# Substitutions in a minibinder directed at an Actinomycetes integrase

The surface covered by the binder, on an integrase from Actinomycetes, was made up of helices and their adjoining loops, with aliphatic side chains lying among charged residues and exposed backbone. The starting design, a 90-residue minibinder, met it mainly through its third and fourth helices.

Target sequence, possibly a single domain of the protein: MAACKAVRGMTREELLALPVAVDLDTANKALTIGRSTGYALAKRGEYPVTVLKLGNAYRVVTEELHRLLGVTVGGGAGGTGLAA

Starting binder sequence: MSEDLKEIAKMLEELYNKMDELSPEEQEKSLKDIAKAMKELLKKDPDEDDELYELIKDLAENMEEAIENGVSPRIVAITHLTIFIKILSR

The predicted pose of the binder on its target:
């Protein structure tokens, strides 16, 4: 473990430990997006998950990070939204 | 550039849908090839909106750095695919 130098976004454990909402810097780390790139995407409305602007800060709902990154409980059945 | 961006998104989508059939090395190479394609399209149309040009350049670099830093190719692919879908949906 100590010899691993690879920079990864966040581990499954780290993602599950995040508070309900996080700042943009934290979301960027989870998504492996550079800080300036993340800011530009958020400003353009093109960030990969929903971004809320609260005053001068952007906030990201952690559950959306979990969904995009596949961090939900494994073996989830899904398949319930087939009706339009 | 819009048509070129659609091609990039298609490449990402095809890679994402086929990832289980590829080795990790093939996944990484495919992402690097896509990043290279993004850089090539920037050479062809350099007078586009400077903001979009910078964004595409940054995204290509972001993909390459993430792979070199050991980020899962699946995470890199879904993140960037989602971004491109949003860019194209505007």
């Amino acid at each position: 473990m100590a010899a691993c130098k690879a920079v990864r976004g966040m581990t499954r454990e780290e993602l599950l430990a995040l508070p309900v909402a996080v700042d943009l810097d934290t979301a960027n780390k989870a998504l492996t997006i550079g800080r300036s790139t993340g800011y530009a995407l958020a400003k353009r409305g093109e960030y990969p998950v929903t971004v809320l602007k609260l005053g001068n800060a952007y906030r990201v709902v952690t559950e959306e990070l979990h969904r995009l990154l596949g961090v939900t409980v494994g073996g989830g059945a899904g398949g319930t939204g087939l009706a339009a | 550039m819009s048509e070129d961006l659609k091609e990039i998104a298609k490449m990402l989508e095809e890679l994402y849908n086929k990832m289980d059939e590829l080795s990790p090395e093939e996944q990484e190479k495919s992402l690097k090839d896509i990043a290279k394609a993004m850089k090539e399209l920037l050479k062809k149309d350099p007078d586009e909106d400077d903001e979009l040009y910078e964004l595409i350049k940054d995204l290509a670099e972001n993909m390459e750095e993430a792979i070199e830093n050991g980020v899962s190719p699946r995470i890199v692919a879904i993140t960037h695919l989602t971004i491109f879908i949003k860019i194209l949906s505007r």

All structures and binding changes described here were computed, not measured. Each mutant was made from the best design so far, termed the current lead, and compared with it. All substitutions were in the binder, and they were carried forward only where stated.

## 1. Threonine in place of Ile75

Once threonine stood in place of Ile75, predicted affinity was essentially unchanged. The isoleucine, in helix 4, had rested against target Leu69, which the smaller threonine only grazed. That hydrophobic contact appeared to contribute little.

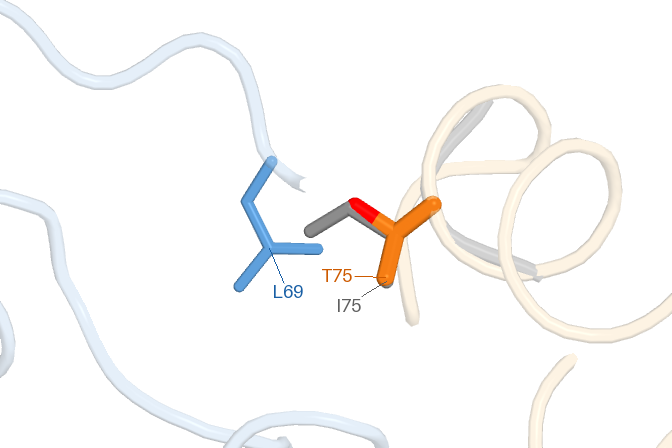
Threonine (orange) in place of binder Ile75 (gray), with target Leu69 (blue). Only one of the repeated predictions is pictured each time, with dashes for its possible hydrogen bonds; some don't hold up in repeat predictions, and the text doesn't count them.

## 2. Aspartate in place of Asn62

For aspartate in place of Asn62, the predicted effect on binding was favorable. The asparagine, in helix 3, had hydrogen-bonded to the backbone of target Thr32 and Gly34. Aspartate kept the Gly34 bond and the packing against target Ile33, but exchanged the Thr32 bond for one to target Thr37. A carboxylate is a good acceptor for hydroxyl and backbone NH groups, which may have outweighed the packing lost by binder Asp58 and Thr79. This mutant became the current lead.

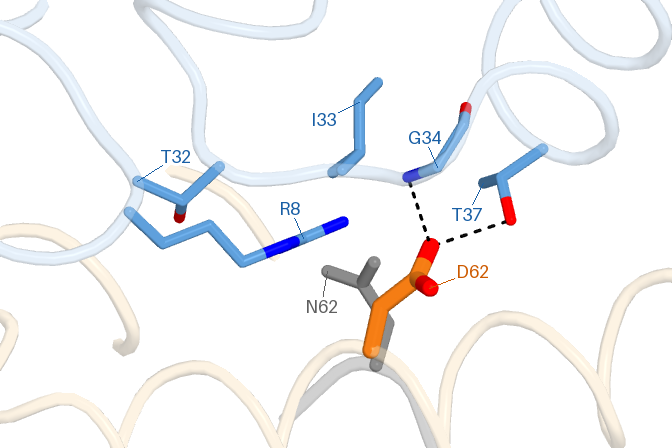
Aspartate in place of Asn62, with target Arg8, Thr32, Ile33, Gly34 and Thr37.

## 3. Valine in place of Ile78

The mutant with valine in place of Ile78 was expected to bind about as tightly as the current lead. Shortening this helix 4 side chain left little contact with target Leu68, and binder Asn69 lost its packing against target Val7. Neither loss appeared costly.

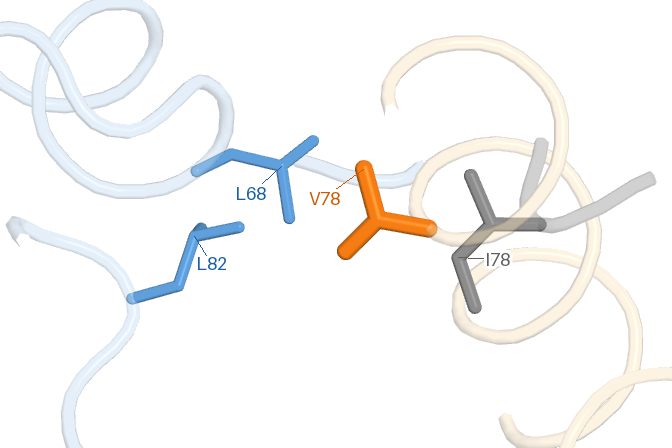
Valine in place of Ile78, with target Leu68 and Leu82.

## 4. Substitutions at positions 62, 69, 78 and 82

With tryptophan in place of Asp62, phenylalanine in place of both Asn69 and Thr82, and leucine in place of Ile78, the modelled association seemed to deteriorate. The binder shifted, and its new aromatic rings spread over more of the target, including Lys5 to Arg8 and Leu68. However, binder position 62 no longer bonded to target Gly34 or Thr37. Added bulk may have been a poor exchange for those bonds, although the effects of the substitutions could not be separated.

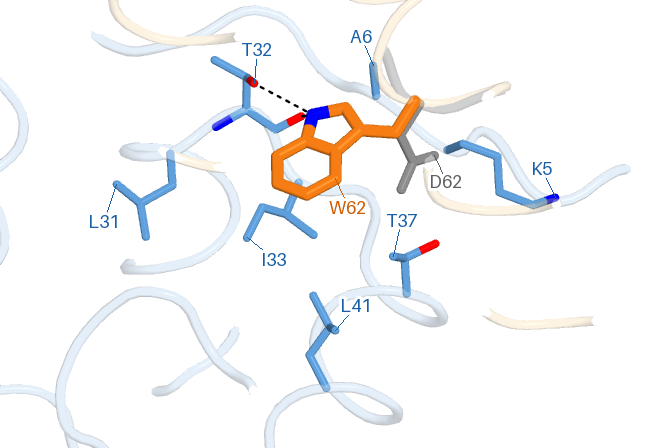
Tryptophan in place of Asp62, with the earlier binder superposed on the new pose and target residues including Lys5, Ala6, Thr32 and Ile33.

## 5. Substitutions at positions 58, 59, 75 and 83

Asparagine in place of Asp58, methionine in place of Leu59, leucine in place of Ile75 and threonine in place of Ile83 brought predicted binding down. Binder Leu75 gained contact with target Leu31 and Thr32, but Met59 scarcely reached target Thr37. Binder Thr83 kept target Leu41 while losing Pro48. A smaller, polar residue on that hydrophobic patch was a plausible cause, but was not tested alone.

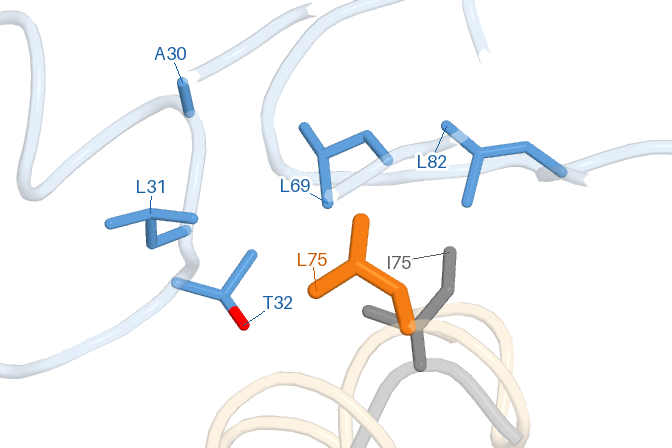
Leucine in place of Ile75, with target residues including Leu31, Thr32 and Leu69.

## 6. Tryptophan in place of Lys86

The interface with tryptophan in place of Lys86 was predicted to be far worse than that of the current lead. From helix 4, the lysine had lain along target Glu46, Tyr47 and Pro48 and hydrogen-bonded to the Tyr47 backbone. Tryptophan retained only the Glu46 contact. This target loop probably suited a slender, flexible donor whose positive charge complemented the glutamate.

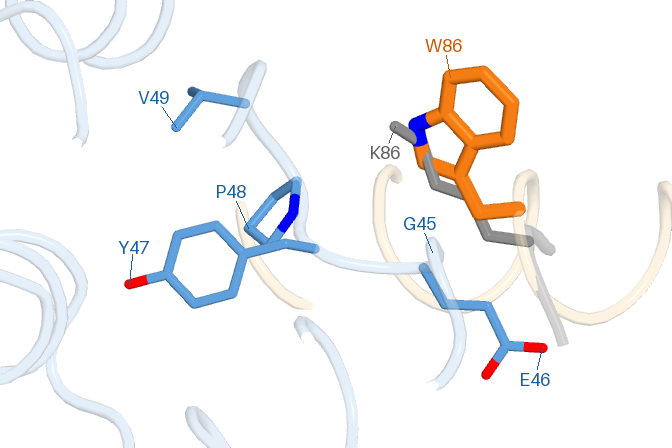
Tryptophan in place of Lys86, with target Gly45 through Val49.

## 7. Substitutions at positions 69, 72, 75 and 80

Once the binder carried glutamine in place of Asn69, methionine in place of both Ser72 and His80, and threonine in place of Ile75, predicted affinity was higher. Gln69, longer by a methylene, kept the contact with target Val7, added Arg8, and hydrogen-bonded to the backbone of target Ala6 and Arg8. Binder Asp62 also gained a salt bridge to that arginine. The other new side chains made marginal contact at most, which pointed to Gln69 without isolating it. All four substitutions passed into the current lead.

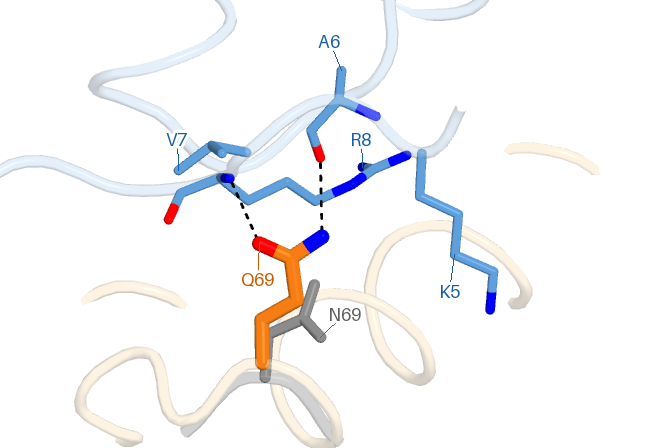
Glutamine in place of Asn69, with target Lys5, Ala6, Val7 and Arg8.

## 8. Substitutions at positions 52, 55, 78 and 86

For glutamine in place of Leu52, phenylalanine in place of Leu55, methionine in place of Ile78 and glutamate in place of Lys86, the binding prediction was strongly unfavorable. Gln52 bonded to target Arg44 and Phe55 added target Ala40, but Glu86 lost target Pro48 and the Tyr47 backbone bond. Salt bridges from binder Glu51 to target Arg44 and from binder Arg90 to target Glu46 also disappeared. Charge reversal beside Glu46 was a likely contributor, though not separable from the rest.

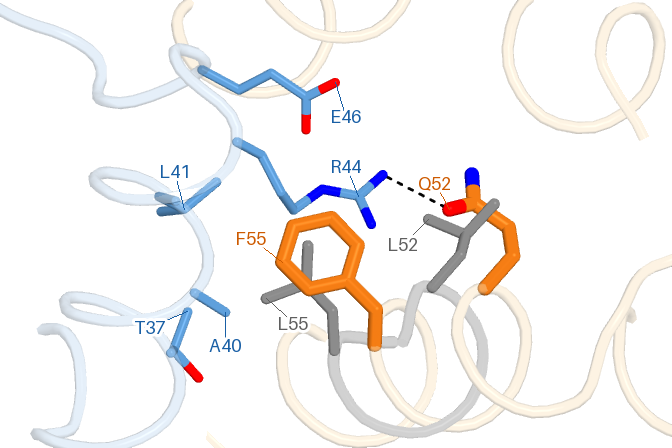
Phenylalanine in place of Leu55 and glutamine in place of Leu52, with target residues including Ala40, Leu41 and Arg44.

## 9. Histidine in place of Val76

Histidine in place of Val76 was expected to leave binding about as tight as before. The histidine hydrogen-bonded to target Thr32, which valine had only brushed, and binder Thr79 bonded to the backbone of target Leu31. Packing lost by binder Asp62 and Arg90 may have offset these gains.

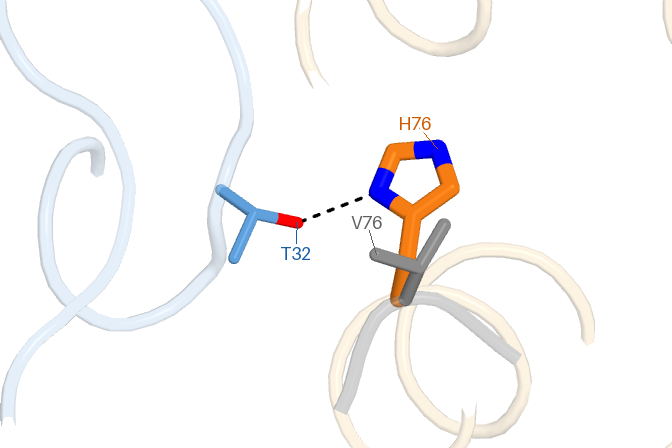
Histidine in place of Val76, with target Thr32.

## 10. Tryptophan in place of Asp62

With tryptophan alone in place of Asp62, the modelled association seemed to deteriorate sharply. The binder could not be placed reliably, so its new contacts were unknown. An indole presumably could not replace the compact carboxylate that had paired with target Arg8 and accepted hydrogen bonds from target Gly34 and Thr37.

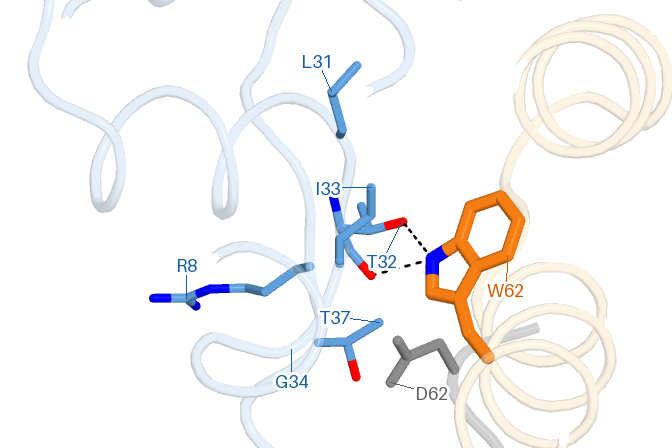
Tryptophan in place of Asp62, with target residues including Arg8, Ile33, Gly34 and Thr37.

## 11. Aspartate in place of Glu51

Aspartate in place of Glu51 left predicted binding flat. The shorter acid in helix 3 gave up the salt bridge to target Arg44. That pair apparently added little, as is common when water competes for both charges.

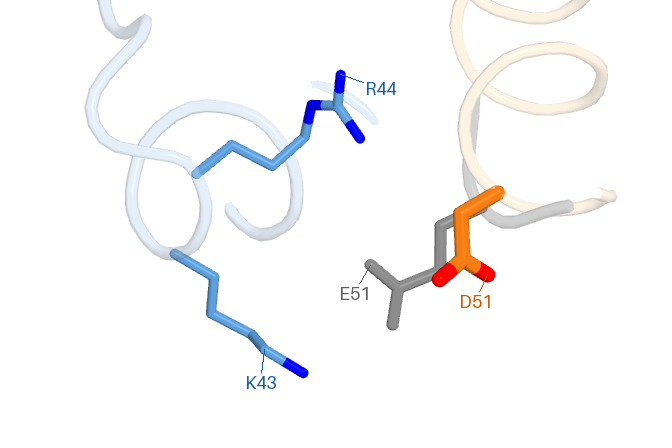
Aspartate in place of Glu51, with target Lys43 and Arg44.

## 12. Aspartate in place of Leu52

The computed interface with aspartate in place of Leu52 was roughly equal to that of the current lead. Leucine had only skirted target Arg44, whereas aspartate formed a salt bridge with it. Adding an ion pair at this arginine thus mattered as little as removing one.

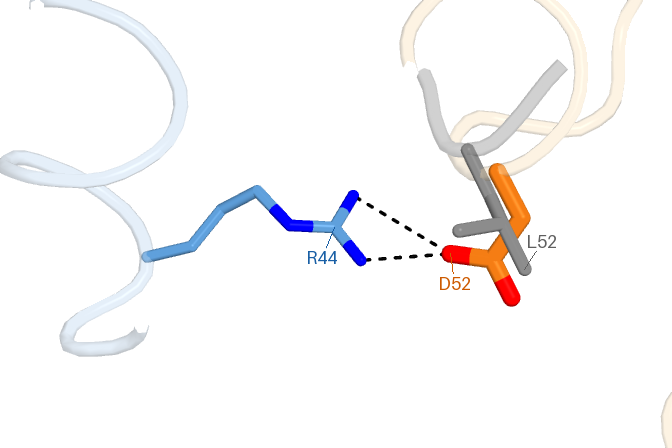
Aspartate in place of Leu52, with target Arg44.

## 13. Asparagine in place of Arg90

Once asparagine was present in place of Arg90, predicted affinity rose. At the binder's C terminus, packing and a salt bridge with target Glu46 gave way to a hydrogen bond to the same residue. These contacts did not readily explain the gain. The mutant became the current lead.

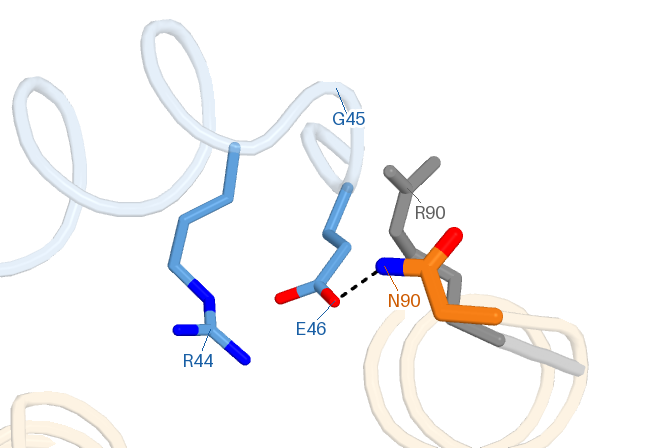
Asparagine in place of Arg90, with target Arg44, Gly45 and Glu46.

## 14. Substitutions at positions 60, 63, 66 and 69

For isoleucine in place of both Ala60 and Ala66, valine in place of Met63 and asparagine in place of Gln69, the computed verdict on binding was unfavorable. Ile66 settled against target Arg8 and Thr32 as binder Val71 lost them, while positions 60 and 63 stayed off the interface. Asn69 made no lasting contact, forfeiting the backbone bonds to target Ala6 and Arg8. This again suggested, without proving, that the reach of glutamine mattered.

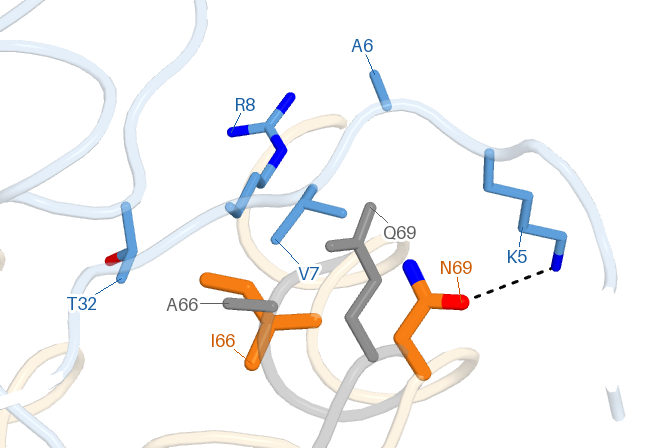
Asparagine in place of Gln69 and isoleucine in place of Ala66, with target Lys5 through Arg8 and Thr32.

## 15. Tryptophan in place of Leu55

The mutant with tryptophan in place of Leu55 was expected to bind far more weakly than the current lead. The leucine, in helix 3, had nestled against target Leu41 and Arg44, but tryptophan met only the arginine. The indole was perhaps too large to seat against Leu41, a contact that phenylalanine had preserved in mutant 8.

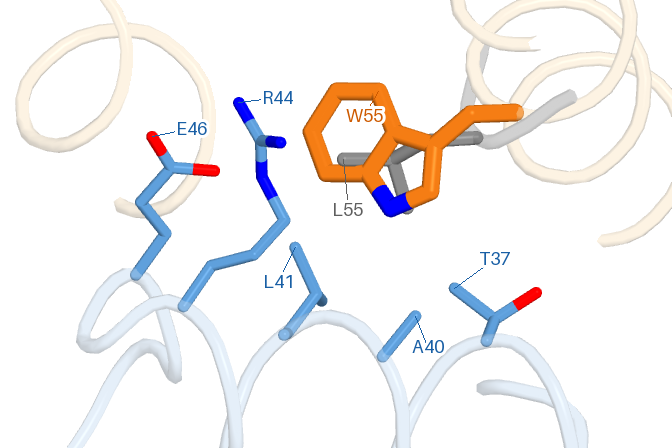
Tryptophan in place of Leu55, with target residues including Ala40, Leu41 and Arg44.

## 16. Valine in place of Tyr16

With valine in place of Tyr16, the modelled association seemed to hold. Neither side chain at this helix 1 position engaged the target consistently, which probably accounted for the tolerance.

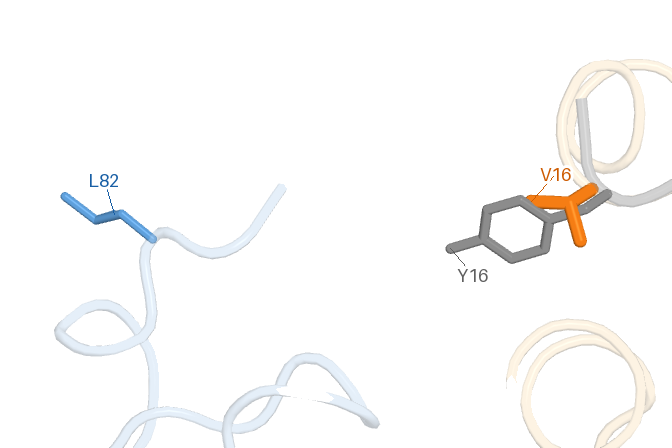
Valine in place of Tyr16, with target Leu82.

## 17. Valine in place of Leu59

Valine in place of Leu59 kept predicted binding level with the current lead. The shorter helix 3 residue largely withdrew from target Thr37, and binder Glu65 lost its salt bridge to target Lys5. Both interactions appeared dispensable.

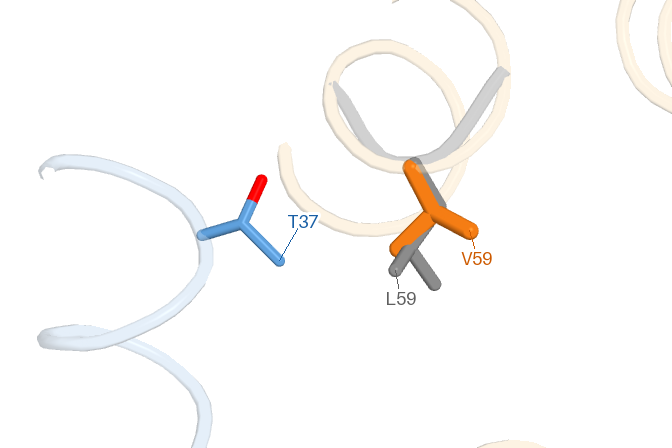
Valine in place of Leu59, with target Thr37.

## 18. Tyrosine in place of Ile83

The interface with tyrosine in place of Ile83 was predicted to be much poorer than that of the current lead. Tyrosine kept target Leu41 and Pro48, added Ile33 and bonded to the Leu31 backbone. However, binder Lys86 lost its packing and backbone bond with target Tyr47, and binder Val71 lost target Thr32. The larger ring may have gained its contacts at the expense of more valuable ones.

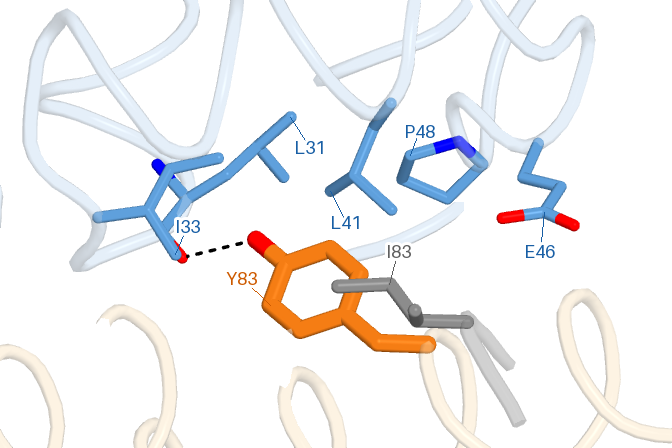
Tyrosine in place of Ile83, with target Leu31, Ile33, Leu41, Glu46 and Pro48.

## 19. Glutamine in place of Glu65

Once glutamine stood in place of Glu65, predicted affinity remained about the same. The neutral amide in helix 3 traded a salt bridge with target Lys5 for a hydrogen bond to target Arg8, and binder Asn90 bonded to the backbone of target Arg44. The exchange was apparently even.

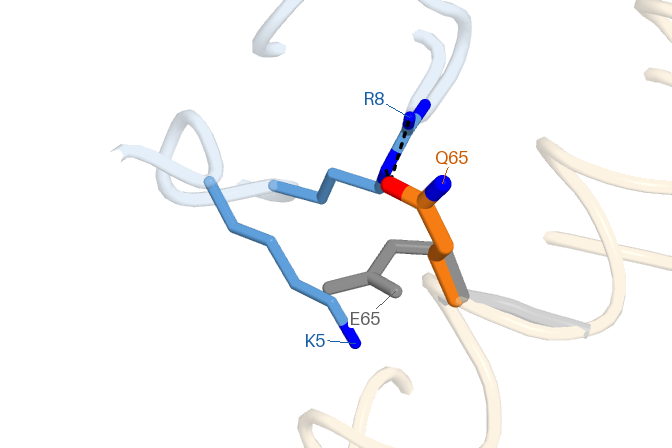
Glutamine in place of Glu65, with target Lys5 and Arg8.

## The resulting design and the preferences of the target

The best design was mutant 13, which also carried the substitutions of mutants 2 and 7. It was predicted to bind far better than the starting design, and its interface was modelled with confidence.

Final binder sequence: MSEDLKEIAKMLEELYNKMDELSPEEQEKSLKDIAKAMKELLKKDPDEDDELYELIKDLAEDMEEAIEQGVMPRTVAITMLTIFIKILSN

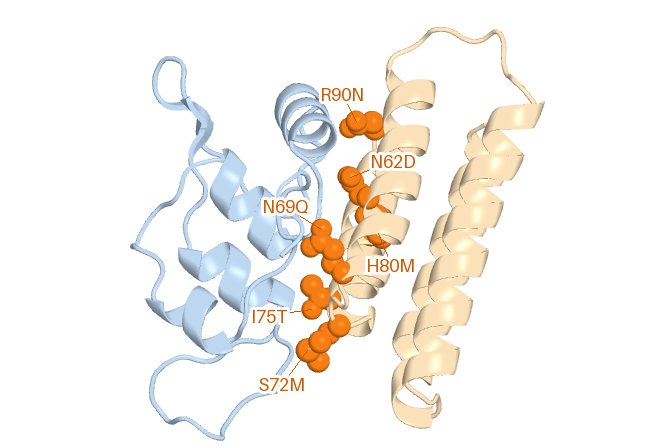
The final complex, with the target in pale blue, the binder in pale orange and side chains that differ from the start as orange spheres.

The predictions favored medium-sized aliphatic residues over the target's hydrophobic patch: leucine at binder position 55 against target Leu41 and Arg44, and isoleucine at 83 against target Leu41 and Pro48. They also favored polar side chains able to reach exposed target backbone. Aspartate at 62 bonded to target Gly34 while engaging Thr37 and Arg8, and lysine at 86 bonded to target Tyr47 beside Glu46. Glutamine at 69 reached target Ala6 and Arg8, although its support came only from combined substitutions. Asparagine was preferred to arginine at 90, for reasons that remained unclear.

Binder positions 16, 51, 52, 59, 65, 75, 76 and 78 tolerated the single substitutions tried, and salt bridges to target Lys5 or Arg44 made little computed difference. The predictions weighed heavily against tryptophan at 55, 62 or 86 and tyrosine at 83 and, less certainly, against threonine at 83 and glutamate at 86. Overall, they favored side chains matched to this surface in size and hydrogen bonding over larger ones that simply touched more of it.